The target is the SlyX protein from Rhodovulum.

Target sequence: MDRELTALETRLTRLGTEVEGLTRAIDRQAKEIAGFQRLVAGTLARSAARDRADAGSERQPAQVAR

Starting minibinder sequence: SNIENMSPEELKKEIDKAEKDFEEYKKELEKIQKALKALKDQFAEVVANGGSKEGLKAVAAGAEDLQKAIDALKAAVAS

The predicted pose of the binder on its target:
Amino acid sequence: MDRELTALETRLTRLGTEVEGLTRAIDRQAKEIAGFQRLVAGTLARSAARDRADAGSERQPAQVAR
Amino acid sequence: SNIENMSPEELKKEIDKAEKDFEEYKKELEKIQKALKALKDQFAEVVANGGSKEGLKAVAAGAEDLQKAIDALKAAVAS
């Protein structure tokens, strides 16, 4: 049995496991980014709606949307 | 090219390359994670200061850039 070939096979198996772990971490991070994008988009939409209402009243109340 | 015809030396070279690429991908993920944390801090500060449209748009642009970066990283790892 060629010991070099066995060592290479061990490295390849270990690398496969590590790549699977990295892929899962990437997927989780992508979900976090997408959730954050939705949060920011919602906050921006509420701010824009407030500005349209304020433009009609000619007042500019300083409020954070909630 | 053909895995069945690879010498042990050619196989080692491919594994070395793959391990190096893996380490680079890990570093790219870490950069994205840090950038997201900073962007979340920026978002909290924009909201605390009144939620200006310009500030929120800047955060949204940053988030879009991170989405593109993570998608590119995912594609690179899958190849």

Nothing here is measured in a lab; every structure and every effect comes from a computational prediction.

## Mutant 1: V59→W

V59, on the binder's second helix, rests against the target's F36 and V40. Here V59→W sharply lowers predicted binding, so the starting design remains the incumbent. The mutant cannot be placed reliably on the target, which leaves no new contacts to interpret. Tryptophan is probably too bulky for the space valine fills.

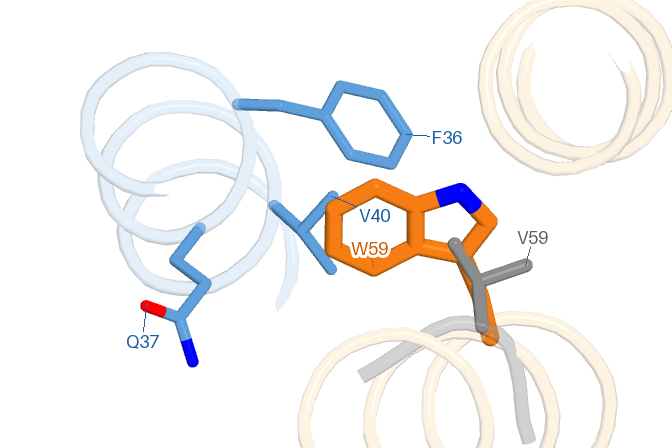
V59→W overlaid on the earlier pose, with the old side chain in gray, the new one in orange and target F36, Q37 and V40 in blue. Each close-up shows one of several predicted models, with close polar atoms joined by dashes; a bond that most other predictions lack is treated as absent in the text.

## Mutant 2: F22→L

F22, on the binder's first helix, touches target L15, E18, V19 and L22. The computed verdict is an improved binder, and it becomes the incumbent. Leucine keeps the same partners, while binder K26 gains a salt bridge to target E18 and binder E23 comes near that same negative charge. A smaller, more flexible hydrophobic side chain may let the helices settle together better, despite the possible repulsion.

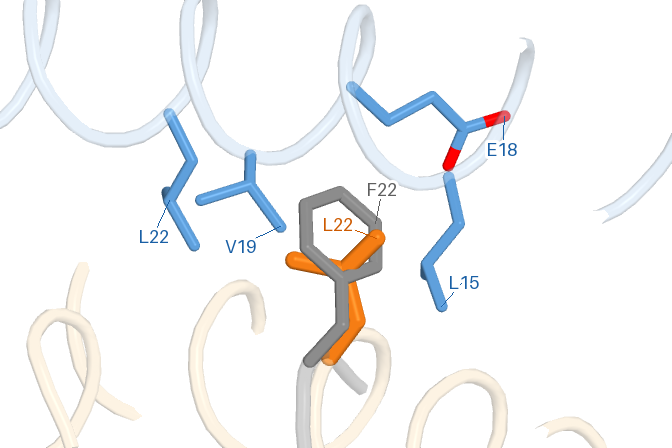
F22→L with target L15, E18, V19 and L22.

## Mutant 3: E19→M

Binder E19, on the first helix, forms a salt bridge with target R11. The E19→M form is predicted to grip the target less tightly than the incumbent and is dropped. The binder takes a different pose, with methionine just grazing target I33 and Q37, far from R11. The lost charge pair likely helps hold the helices in register.

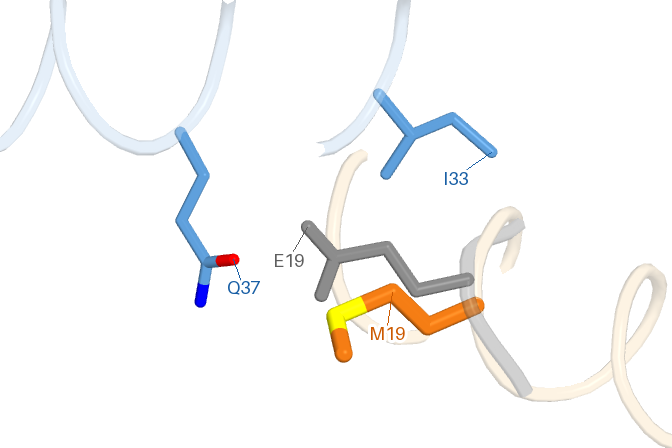
E19→M with target I33 and Q37, the old binder overlaid on the new pose.

## Mutant 4: A63→F

In the incumbent, A63 on the second helix lies against target Q37. Swapping in phenylalanine is expected to leave a weaker binder, so alanine stays. The ring reaches target F36, Q37 and V40, but binder L36, L39 and V59 all lose contact with F36, and L36 picks up target Q29. The added bulk seems to disrupt an existing hydrophobic cluster.

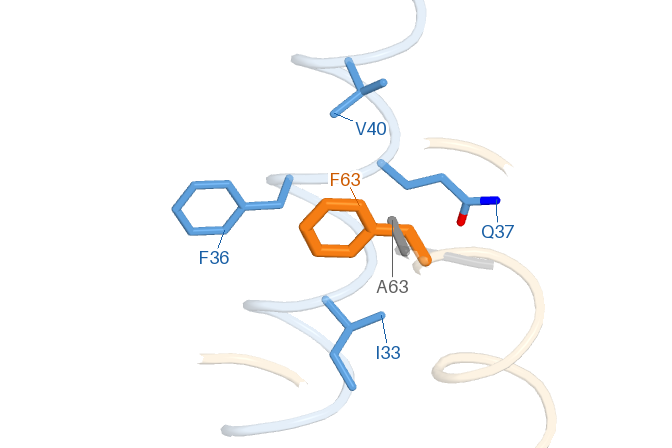
A63→F with target I33, F36, Q37 and V40.

## Mutant 5: L36→Q

Binder L36, on the first helix, touches target E32, I33 and F36. This mutant is modelled to bind about as tightly as the incumbent and is not kept. Glutamine trades that packing for a hydrogen bond to target Q29, which may roughly repay the loss.

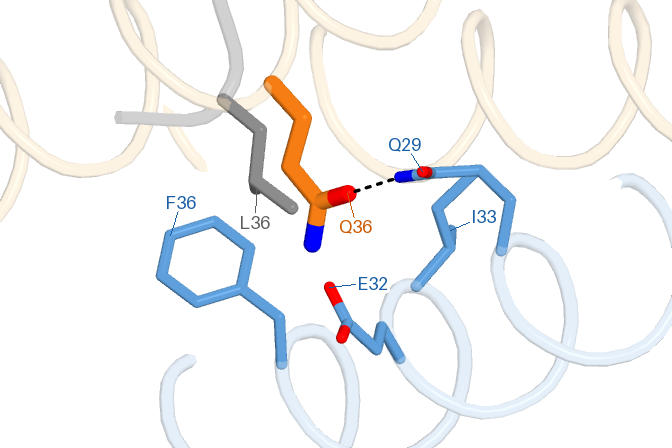
L36→Q with target Q29, E32, I33 and F36.

## Mutant 6: A18→M

Binder A18 sits on the first helix against target L15. Here A18→M keeps predicted binding steady, and the incumbent stands. Methionine also touches L15, and binder P8 gains contact with target L5. The longer side chain finds no new partner, perhaps explaining why it adds little.

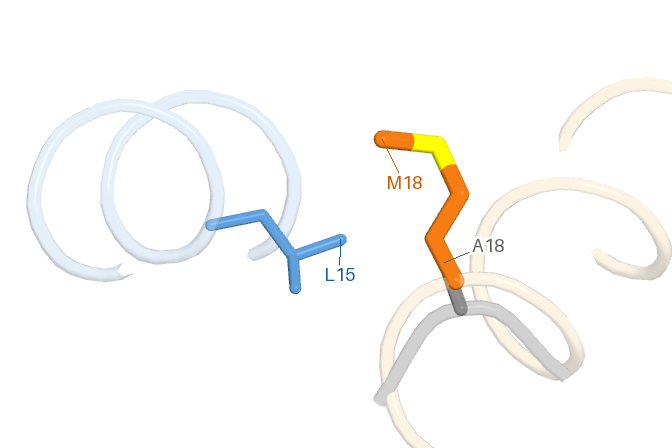
A18→M with target L15.

## Mutant 7: K53→I

K53, at the start of the binder's second helix, makes a salt bridge with target D51. The prediction is an improved binder, so K53→I joins F22→L in the incumbent. Isoleucine gives up the charge pair and nestles against target L44, S47 and A48. Covering this largely nonpolar patch is probably worth more than a salt bridge that competes with water.

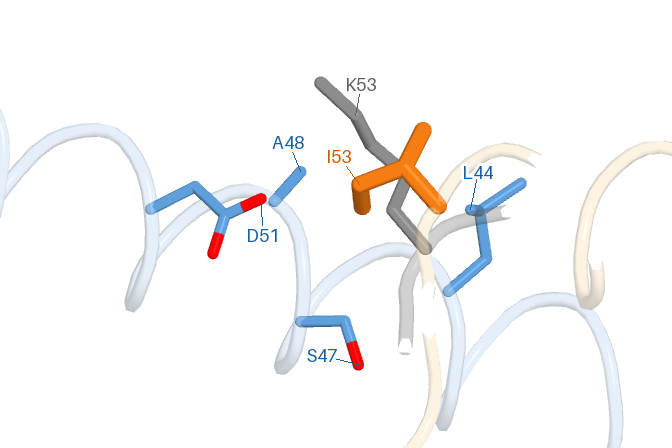
K53→I with target L44, S47, A48 and D51.

## Mutant 8: V77→I

V77, near the end of the binder's second helix, touches target I26. The V77→I form is computed to grip about as tightly as the incumbent, and valine stays. Isoleucine keeps I26 and also reaches target V19 and L22. The contacts don't explain why this brings no gain.

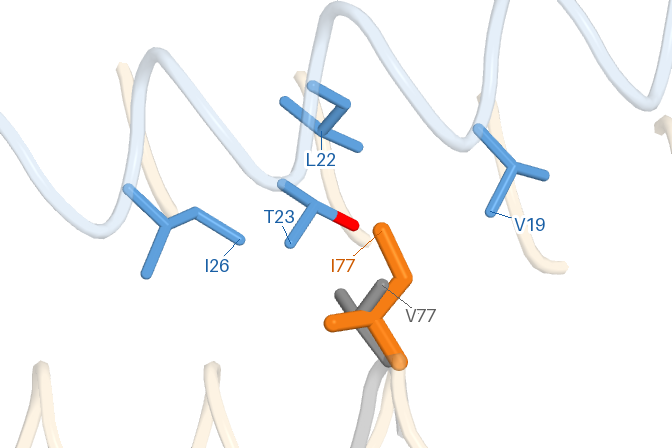
V77→I with target V19, L22, T23 and I26.

## Mutant 9: K13→E

Binder K13, on the first helix, has no consistent contact with the target. Swapping in glutamate is predicted to leave an equally good binder, and the substitution is not adopted. Glutamate finds no partner either, so the charge reversal presumably falls outside the interface.

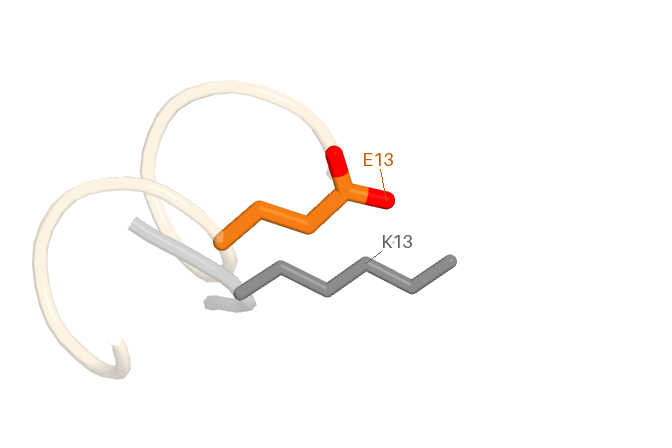
K13→E, with no target residue near enough to draw.

## Mutant 10: Q67→F

Binder Q67, on the second helix, leans on target I33. This mutant is expected to bind about as tightly as the incumbent, which stays in place. Phenylalanine touches target I33 and Q37. Glutamine reaches both in the starting design, so the ring may offer little that is new.

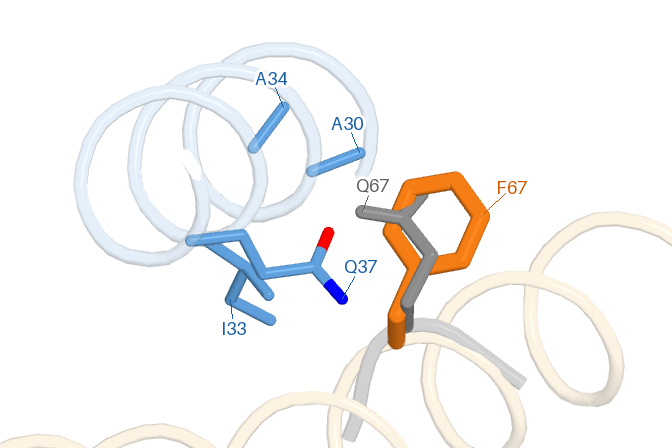
Q67→F with target A30, I33, A34 and Q37.

## Mutant 11: G51→T

G51, in the loop between the binder's helices, makes a backbone hydrogen bond to target S47. Here G51→T leaves modelled binding about level, and glycine stays. The backbone keeps that bond and adds one to target R50, while binder Q67 gains contact with target Q37. Backbone bonding needs no particular side chain, which may explain the tolerance.

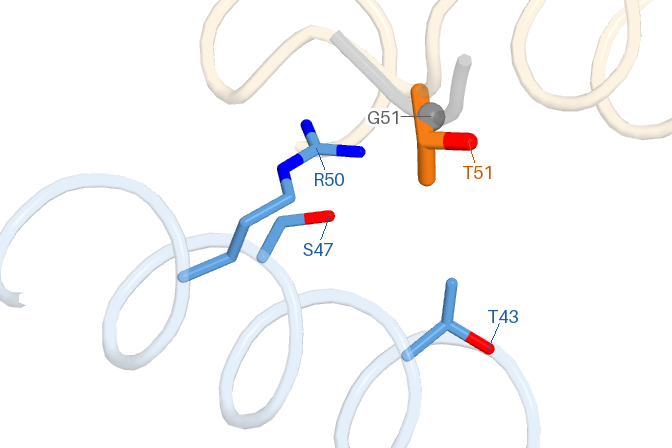
G51→T with target T43, S47 and R50.

## Mutant 12: E54→A

E54, early in the binder's second helix, makes no lasting contact with the target. The computed verdict is an equivalent binder, so the incumbent is unchanged. Alanine also stays clear of the target, although binder V77 picks up target L22. Position 54 probably faces solvent.

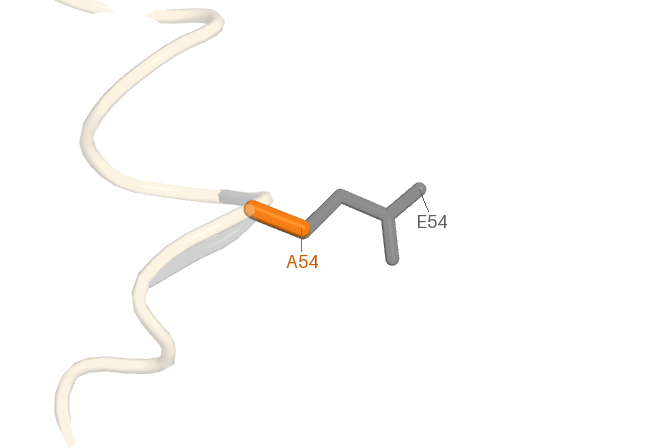
E54→A, with no target residue near enough to draw.

## Mutant 13: A60→Q

Binder A60, on the second helix, only brushes target V40. The A60→Q form is predicted to grip about as tightly as the incumbent and is set aside. Glutamine skims target V40, A41 and L44, apparently too loosely to matter, and their nonpolar side chains offer its amide no hydrogen bond.

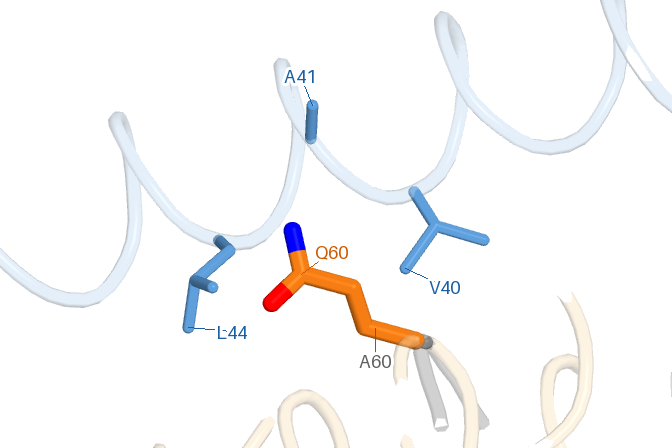
A60→Q with target V40, A41 and L44.

## Mutant 14: F43→Y

F43, late in the binder's first helix, lies against target F36, L39, V40 and T43. Swapping in tyrosine is expected to give an equally good binder, so it is not carried forward. Tyrosine keeps those contacts and adds a hydrogen bond to T43. That bond may only repay the cost of taking the hydroxyl out of water.

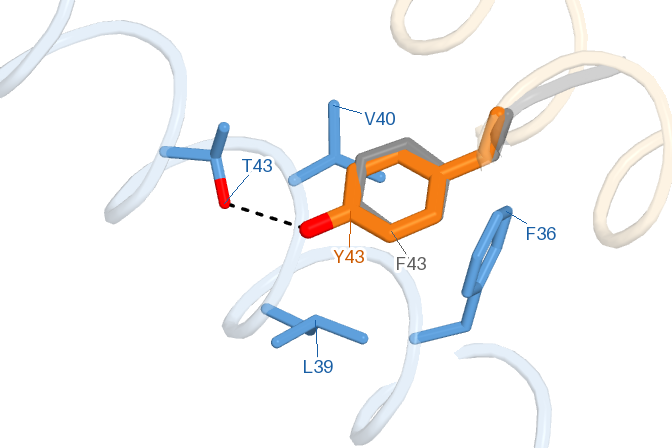
F43→Y with target F36, L39, V40 and T43.

## Mutant 15: I70→V

Binder I70, on the second helix, fits among target I26, Q29, A30 and I33. This mutant is modelled to bind about as tightly as the incumbent, and isoleucine stays. Valine retains only A30 and I33, while binder Q33 and L66 lose their packing against target Q29 and I33, respectively. The contacts don't show why these losses are tolerated.

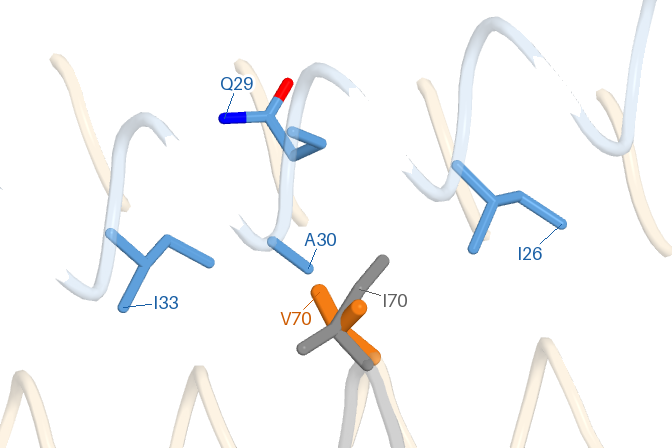
I70→V with target I26, Q29, A30 and I33.

## Mutant 16: F43→L

This substitution returns to binder F43, whose ring meets target F36, L39, V40 and T43. Here F43→L holds predicted binding steady and is not kept. Leucine loses T43 but retains the rest. Together with the tyrosine result, this suggests that covering the hydrophobic patch matters more than having a ring or reaching T43.

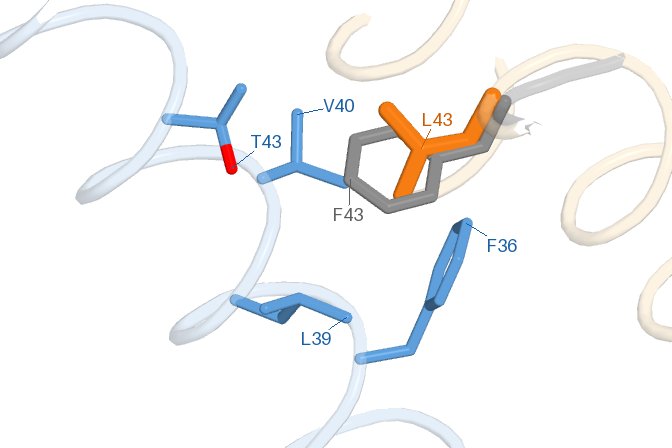
F43→L with target F36, L39, V40 and T43.

## The best design and what this target wants

The best design carries F22→L and K53→I. It is predicted to bind far better than the starting design, with a confidently modelled interface.

Final sequence: SNIENMSPEELKKEIDKAEKDLEEYKKELEKIQKALKALKDQFAEVVANGGSIEGLKAVAAGAEDLQKAIDALKAAVAS

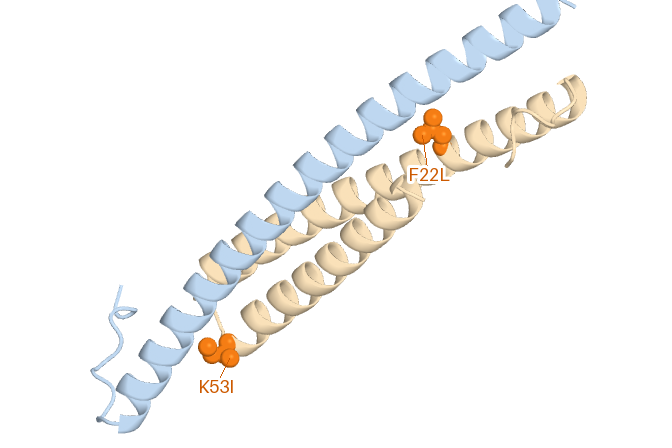
The final complex, with the target in pale blue, the binder in pale orange and the F22→L and K53→I side chains as orange spheres.

The predictions favor a long hydrophobic face matching the target's helical stripe from L8 to A48. Binder L11, I15 and L22 cover one end, with leucine preferred to phenylalanine at 22. Binder L29, L66, I70, L73 and V77 line the middle, around target I26 and I33. Binder L39, F43 and V59 gather around target F36, and I53 and L56 cover target L44, with isoleucine preferred to lysine at 53. There is some latitude: binder position 43 accepts phenylalanine, tyrosine or leucine, 70 and 77 accept valine or isoleucine, and 36 tolerates glutamine.

The predictions also favor keeping an acid at binder position 19, opposite target R11. Binder D16, K26, K40 and K74 form further salt bridges to target R11, E18, E32 and D27, respectively, though no mutant tests them.

The main thing to avoid is a bulky aromatic at binder position 59 or 63, where small side chains appear to leave room for target F36. Extra contacts alone are a poor guide, since larger residues at binder positions 51, 60, 67 and 77 reach more of the target without improving predicted binding.